Tuning a minibinder against a bacterial HepT-like protein

The starting design is a helical minibinder of 63 residues, modelled against a helical face of a bacterial HepT-like domain-containing protein. Nothing here is measured in a lab: the structures are predictions, and each effect is judged by how the predicting model scores the interface.

Target sequence: MTIDELKQFCEEELNNINRIIGELETVYTPEKTGYTLAEQAGIAAFVINIYGGIEKILKQILLYDKLDVKDAPEWHEKVLRKSAEIGIVPPDLSKVLSNYLAFRNFFIYSYMFNIKWDDIKALVDAVKGVADTFGKEVHEYIQTI

Starting design: QRRRSSAENLSESEERLARAFVRALINEGMDRETIVKIVEEYGRIFDDDDKEYMLEILAEELQ

Here is the predicted structure of the unmutated complex.
């Protein structure tokens, strides 16, 4: 993969993340209360899909640099740690992303449907801002390589 | 045309939410059998219309 191919991959995936956020905004409003459990599960899934796109970009950048982040059970944590170590994301953004990873792990591995609305709401309310900040960090990082 | 997908009984919002749910499970690498089990056996979250639509999405997304 060339640097131009990596840049195109990142742009396409950032565009996909923004499209998913737009879809989320058609089904979620911060002012609404009383979402059903099915709706809450769907909103949580949007958050996880957006985070997954962010993680996919980080993984591809690390693979471009020949860093071993393949297919181990702990690769999700390794991607975030390595991304902060090599400067793709600053420490504050890395901490925020770790909250999304923890949420994803809870959703996937522990009582998949036992998610509290307050946890979902905190993440969904912040996710557009997190994605926007991440997009800026990716664009800045790609220009250094 | 009366005979349509199970999505006919869902609002557009419900369809988007259901699609997001199935896609999240696929993206996390769960196999088809596991996703079917989740969709069918945890009925206290999903009604029959949600379940039918999710299984249709699963079939569309997995080859």
């Amino acid at each position: 993969m060339t640097i131009d191919e990596l840049k195109q991959f990142c742009e396409e995936e950032l565009n996909n993340i923004n499209r998913i956020i737009g879809e989320l905004e058609t089904v979620y409003t911060p002012e609404k209360t009383g979402y059903t459990l099915a709706e809450q599960a769907g909103i949580a899934a949007f958050v996880i899909n957006i985070y997954g796109g962010i993680e996919k970009i980080l993984k591809q950048i690390l693979l471009y640099d020949k860093l071993d982040v393949k297919d181990a059970p702990e690769w999700h944590e390794k991607v975030l740690r390595k991304s902060a170590e090599i400067g793709i994301v600053p420490p504050d953004l890395s901490k925020v992303l770790s909250n999304y990873l923890a949420f994803r792990n809870f959703f996937i591995y522990s009582y998949m449907f036992n998610i509290k609305w307050d946890d979902i709401k905190a993440l969904v309310d912040a996710v557009k801002g997190v994605a926007d900040t991440f997009g800026k960090e990716v664009h800045e990082y790609i220009q250094t390589i | 045309q009366r005979r349509r997908s199970s999505a006919e009984n869902l609002s557009e919002s419900e369809e988007r939410l259901a699609r997001a749910f199935v896609r999240a499970l696929i993206n996390e690498g769960m196999d088809r059998e596991t996703i079917v089990k989740i969709v069918e056996e945890y009925g206290r979250i999903f009604d029959d219309d949600d379940k039918e639509y999710m299984l249709e999405i699963l079939a569309e997304e997995l080859q």

The binder's first helix supplies most of the interface. Its Arg16 rests on target Val27, and its Leu17 lies among target Val27, Glu39, Gly42, Ile43 and Phe46. Binder Phe21 meets target Ala41, Ala45 and Phe107, while the backbones of binder Ala20 and Ala24 hydrogen-bond to target Asn49. Farther along, binder Glu28 forms a salt bridge with target Arg104. A binder loop carrying Tyr42, Ile45 and Phe46 covers a second patch, made of target Leu37, Ala38 and Phe113.

All mutations are in the binder. Each candidate is built from, and compared with, the parent sequence, meaning the best design so far.

What happens with F21W/A24L/Y42M/I45Y, spread over the first helix and the loop?

Result: The candidate ranks worse than the parent sequence. It cannot be placed reliably on the target, so its contacts are unknown. Three interface side chains grow at once, which may crowd the fit, but no single mutation can be blamed.

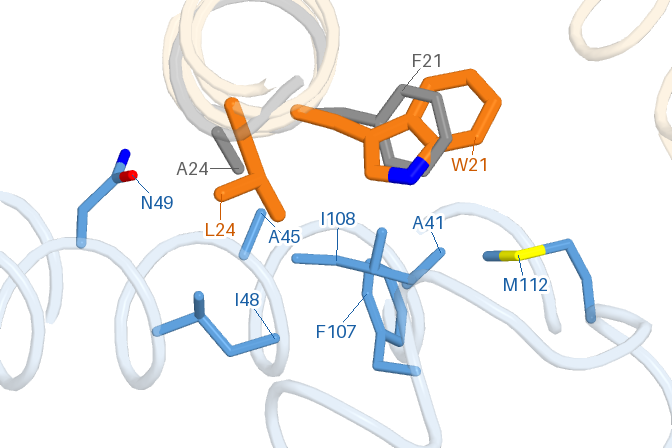
F21W and A24L near target Ala41, Ala45, Asn49 and Phe107, with old side chains gray, new ones orange and target residues blue. Dashes in these pictures mark polar contacts in a single prediction; the description keeps to bonds found in a majority of the models.

How does R16Y/F21W/A24I/I38M fare?

Result: It underperforms in silico, and its placement is uncertain. Three mutations alter the contact face of the first helix, while binder Ile38, in the second helix, has no stable contact to lose. Tryptophan may be too bulky for the site of binder Phe21, though it is not tested alone.

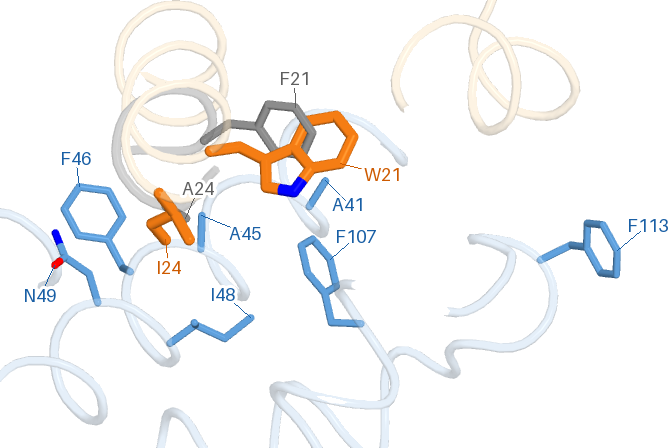
F21W and A24I beside target Ala41, Ala45, Ile48 and Phe107.

What does the loop mutation I45L do by itself?

Result: This candidate is inferior by the score. Binder Ile45 sits against target Leu37 and Phe113, and the leucine version yields no dependable model of the complex. The two side chains are isomers, so shape seems to matter as well as hydrophobicity.

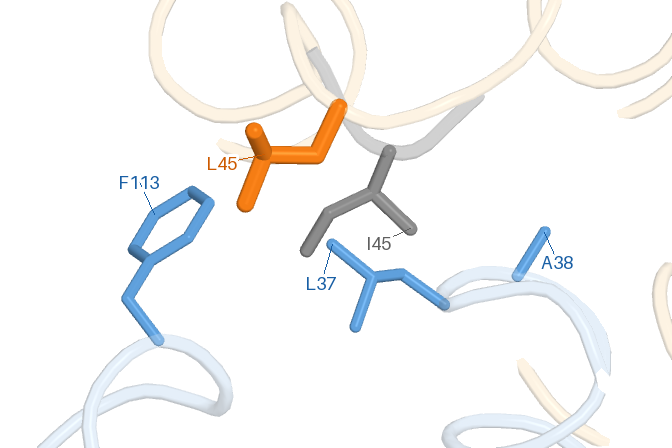
I45L with target Leu37, Ala38 and Phe113.

And I45V, at the same position?

Result: Valine ranks worse too, again without a trustworthy pose. It keeps isoleucine's branch next to the backbone but is one carbon smaller. In this parent sequence, the loop may need that extra reach toward target Leu37 and Phe113.

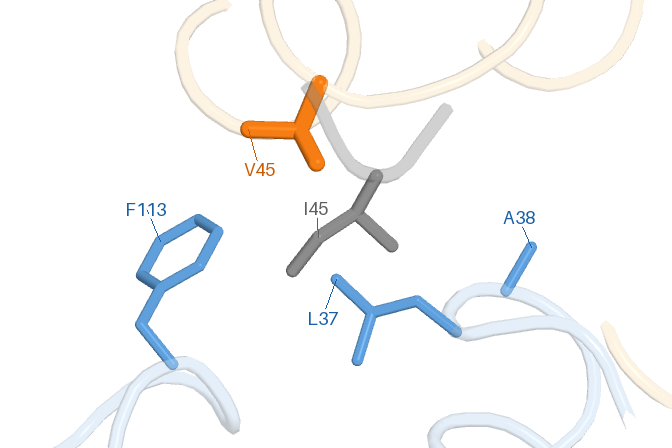
I45V facing target Leu37, Ala38 and Phe113.

What comes of A24M, in the first helix?

Result: It outperforms the parent sequence by a wide margin in silico and is carried forward. Alanine lies against target Ala45, whereas methionine also reaches target Ile48, Phe107 and Ile108. Its long, flexible side chain probably fills a hydrophobic hollow that a methyl group leaves empty. Nearby, binder Glu28 gains contact and a hydrogen bond with target Tyr109, while binder Met30 leaves target Ile108.

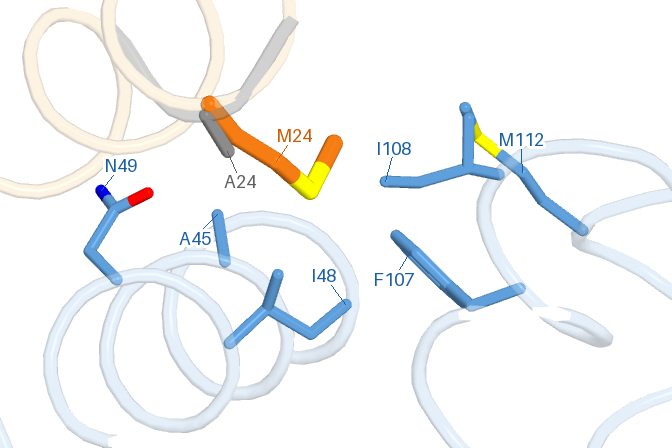
A24M among target Ala45, Ile48, Phe107 and Ile108.

How does the loop respond to I45Q?

Result: The candidate underperforms in silico. Isoleucine here touches target Leu37, Ala38 and Phe113, but glutamine keeps only Leu37, suggesting that an amide suits this nonpolar patch poorly. Binder Glu28 also loses target Tyr109, and binder Glu14 comes close to the like charge of target Glu39.

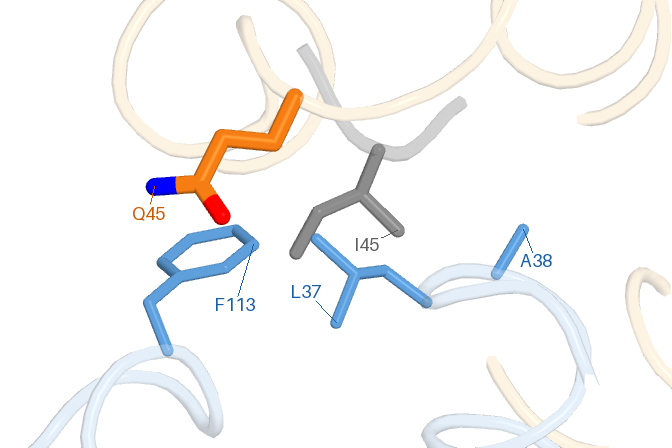
I45Q next to target Leu37, Ala38 and Phe113.

What is the effect of L17P/D50I, in the first and third helices?

Result: The pair ranks far worse, with no reliable placement. Proline removes the broad contact of binder Leu17 and lacks the backbone hydrogen a helix needs. That makes it the likelier cause, since binder Asp50 only grazes target Ala38, but the two are not separated.

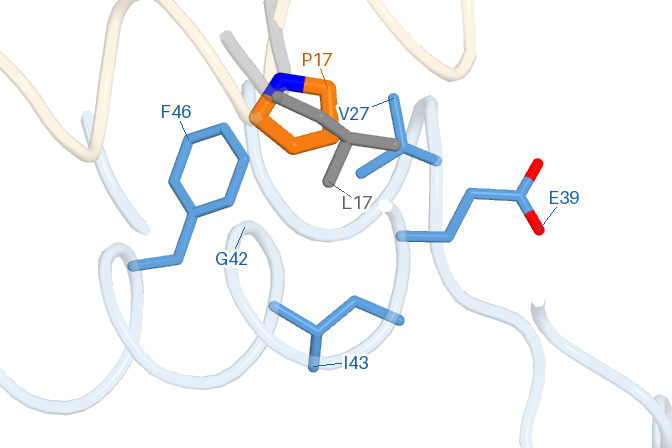
L17P with target Val27, Glu39, Gly42, Ile43 and Phe46.

Where does A20M/M24I/I45V/F46Y land?

Result: It is far inferior by the score, and the complex is too uncertain to interpret. The set replaces the long binder Met24 with a shorter, branched residue, adds bulk where binder Ala20 meets target Phe46, and alters the loop. Any of these could contribute.

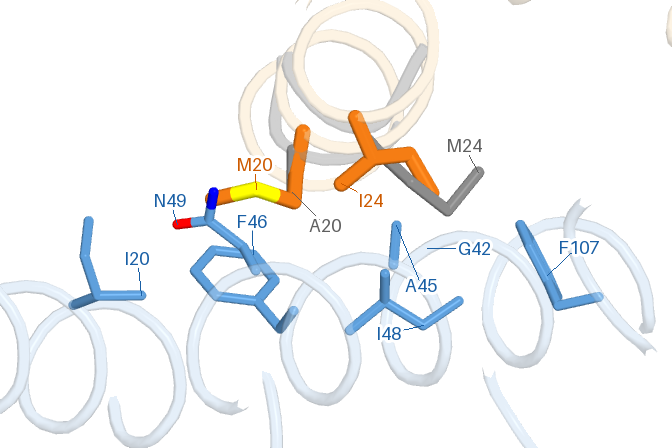
M24I and A20M near target Ala45, Phe46, Ile48 and Asn49.

What about R23Q/Y42M, one in the first helix and one in the loop?

Result: This candidate ranks better and becomes the parent sequence. Binder Gln23 only brushes target Asn49, as arginine does. Binder Met42 trades tyrosine's contact with target Phe113 for a light touch on target Tyr111, which binder Ile38 now meets as well. Binder Glu28 loses its hold on target Tyr109. These mixed changes do not clearly explain the gain.

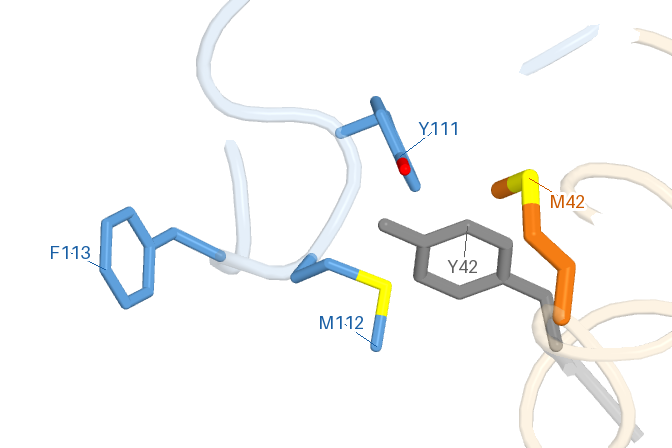
Y42M beside target Tyr111, Met112 and Phe113.

How does L17R/F21V/R44N/F46K compare?

Result: It underperforms heavily in silico and finds no convincing position on the target. Binder Leu17 and Phe46 exchange hydrophobic side chains for charged ones, and binder Phe21 loses its ring. Stripping so much nonpolar surface plausibly matters more than changing binder Arg44, at the fringe of the interface.

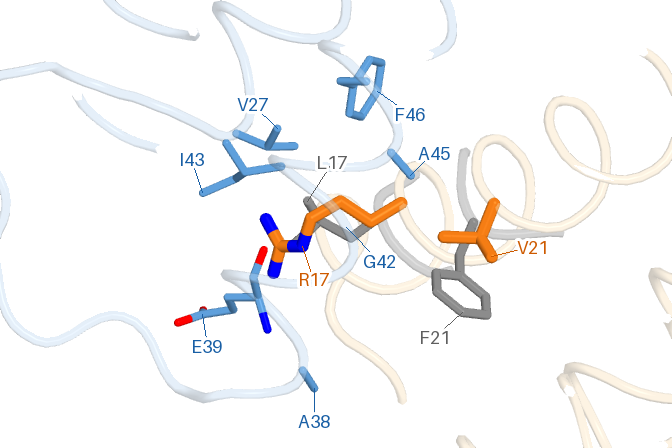
L17R and F21V, laid onto the earlier design's pose, with target Val27, Glu39, Gly42 and Ala45.

What follows from S13L/R16I/Q23Y/M24V, all in the first helix?

Result: The ranking is far worse, and the new contacts cannot be trusted. Valine probably cannot span the hollow that binder Met24 occupies, and isoleucine cannot replace the side-chain chemistry of binder Arg16, which hydrogen-bonds to target Thr26. The other two mutations enlarge residues with only glancing contacts.

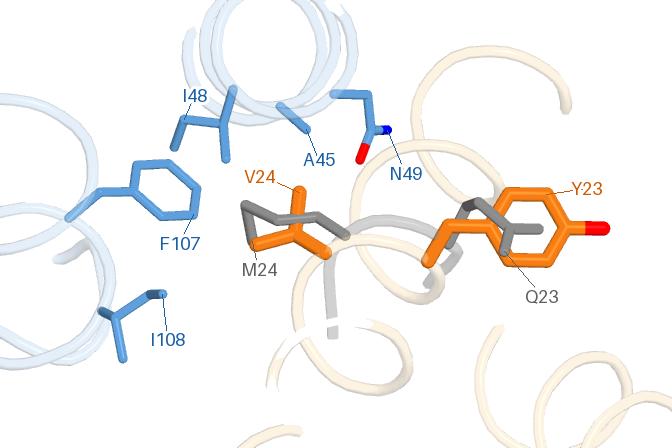
M24V and Q23Y near target Ala45, Ile48, Asn49 and Phe107.

How does R16K/M24Q/E41R/F46M turn out?

Result: By the score it is far inferior, and the binder shifts on the target. Binder Gln24 keeps target Ala45 and Ile48 but loses Phe107 and Ile108. Binder Lys16 lacks the hydrogen bond to target Thr26, and binder Met46 only skims target Ala38. New contacts, including binder Arg41 against target Phe113, apparently do not compensate. Glutamine is about as long as methionine, which hints that position 24 needs nonpolar character as well as reach.

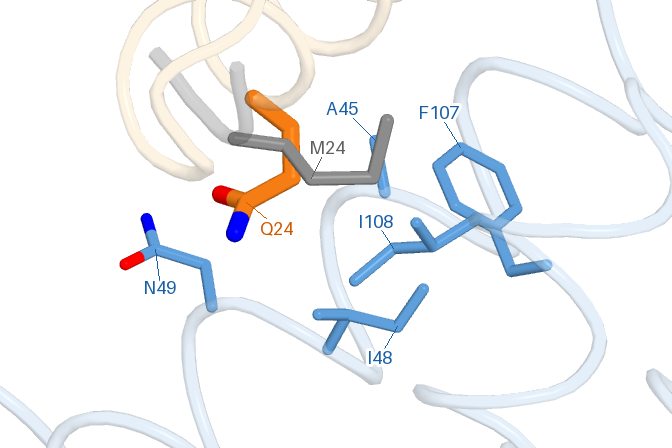
M24Q among target Ala45, Ile48, Asn49, Phe107 and Ile108.

What does L17I/E28D/I45V/D47S bring?

Result: It is superior by the score, and all four mutations pass into the parent sequence. Binder Asp28 keeps the salt bridge to target Arg104 and the contact with Ile108, and now lies against target Tyr109 and hydrogen-bonds to it. Binder Val45 adds target Phe113 to Leu37 and Ala38. Binder Ile17, however, retains only target Glu39 and Gly42, and position 47 stays out of contact.

The shorter acid may fit its site better, but credit belongs to the set. I45V alone ranks worse in the starting design, so either its effect depends on its surroundings or the other mutations outweigh it.

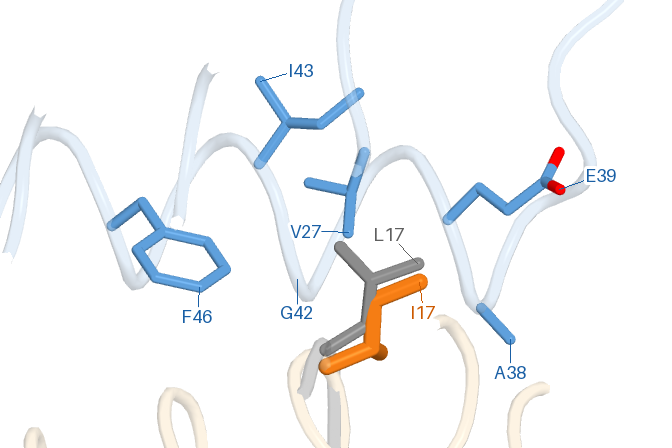
L17I with target Val27, Glu39, Gly42, Ile43 and Phe46.

What does R2E, a charge reversal near the binder's N terminus, do?

Result: It ranks about the same, and the parent sequence stays. Neither side chain has a lasting contact with the target. Binder Val45 loses target Phe113 in this model, at no evident cost.

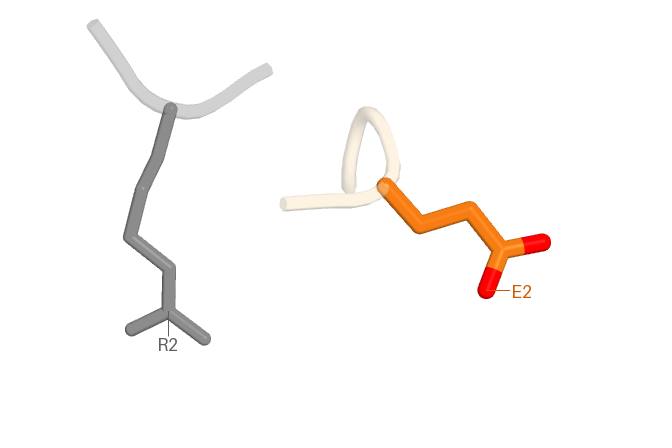
R2E, with the old binder laid onto the new pose and no target residue close enough to draw.

What happens when S6A/M24A/D28E/V45I restores three starting residues?

Result: The candidate ranks far worse. Binder Ala24 keeps target Ala45 and the backbone bond to Asn49 but loses Ile48, Phe107 and Ile108. Binder Glu28 preserves the salt bridge and hydrogen bond, binder Ile45 loses target Phe113, and position 6 remains off the interface. Given the effect of A24M alone, emptying that hollow is probably the main cost.

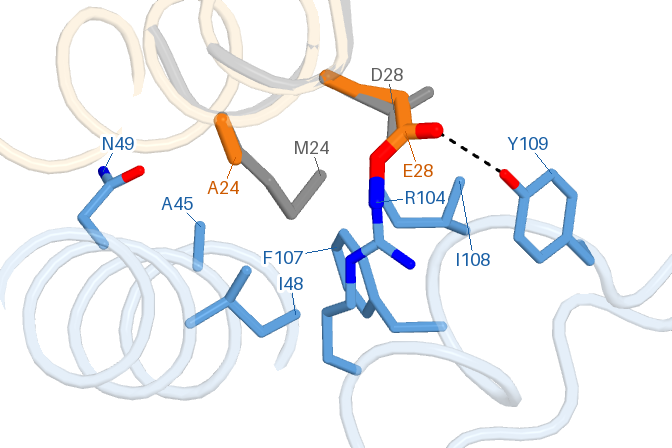
M24A and D28E near target Ile48, Arg104, Phe107, Ile108 and Tyr109.

How does R3N, in the N-terminal loop, fare?

Result: It is roughly level with the parent sequence in silico and is not kept. Neither arginine nor asparagine engages the target steadily here.

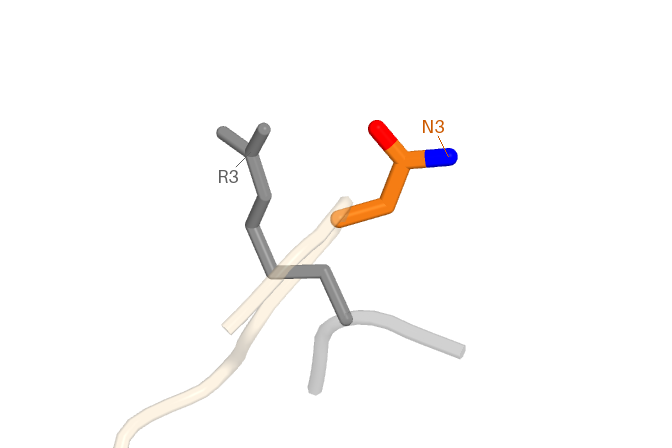
R3N, with the old binder overlaid on the new pose and no target residue in drawing range.

What about R32K/R44G, in the second helix and the following loop?

Result: The score is about even, so the parent sequence stands. Binder position 32 has no stable contact, and glycine removes only the faint touch of binder Arg44 on target Leu37. Binder Phe21 also slips off target Phe107 without a clear penalty.

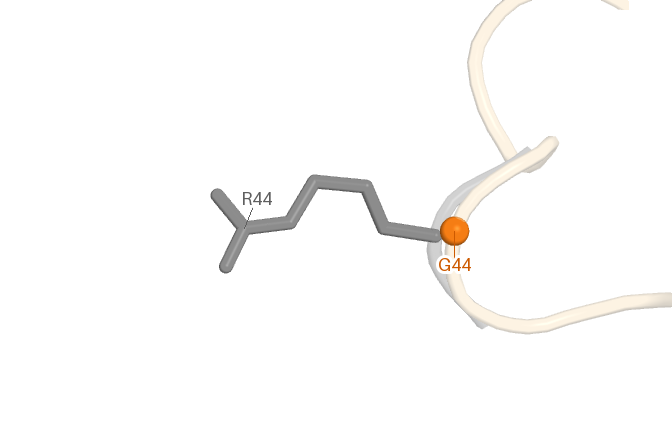
R44G, with no target residue near enough to show.

What is the outcome of Q1S/M54Q, at the N terminus and in the third helix?

Result: It underperforms by a large margin in silico, leaving the binder's placement unresolved. Neither original residue holds a steady target contact, so the interface offers no explanation. Binder Met54 might support the binder's own fold, but that is conjecture.

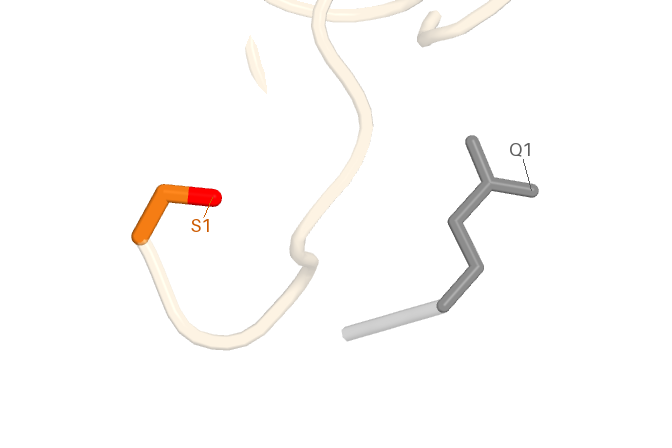
Q1S, laid onto the earlier design's pose, with no target residue close enough to draw.

The best design overall is L17I/R23Q/A24M/E28D/Y42M/I45V/D47S. It ranks far better than the start, and its interface is predicted with confidence.

Final sequence: QRRRSSAENLSESEERIARAFVQMLINDGMDRETIVKIVEEMGRVFSDDDKEYMLEILAEELQ

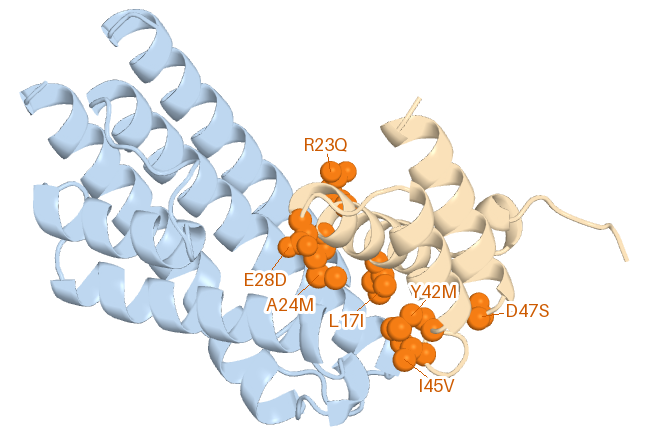
The whole final complex, with the target pale blue, the binder pale orange and side chains that differ from the start as orange spheres.

The predictions favor a binder helix with a long, flexible, nonpolar side chain at position 24. Methionine there, reaching target Ala45, Ile48, Phe107 and Ile108, is the only gain traced to a single mutation. The same face carries an aliphatic residue at 17, a small alanine at 20 and phenylalanine at 21, with backbone hydrogen bonds to target Asn49. Polar contacts flank it: binder Arg16 with target Thr26, and an acid at 28 with target Arg104 and Tyr109.

In the loop, the models favor hydrophobic residues: binder Met42 against target Met112 and Phe113, binder Val45 against target Leu37, Ala38 and Phe113, and binder Phe46 against target Ala38 and Ala41. Whether valine or isoleucine serves better at 45 may depend on the rest of the sequence, while leucine and glutamine each rank below isoleucine.

The predictions also argue against short, branched or polar residues at 24, proline or arginine at 17, and replacing either phenylalanine, although most of that evidence comes from combined mutations. Changes at binder positions 2, 3, 32 and 44 make little difference, but Q1S/M54Q warns that residues away from the target are not always free to change.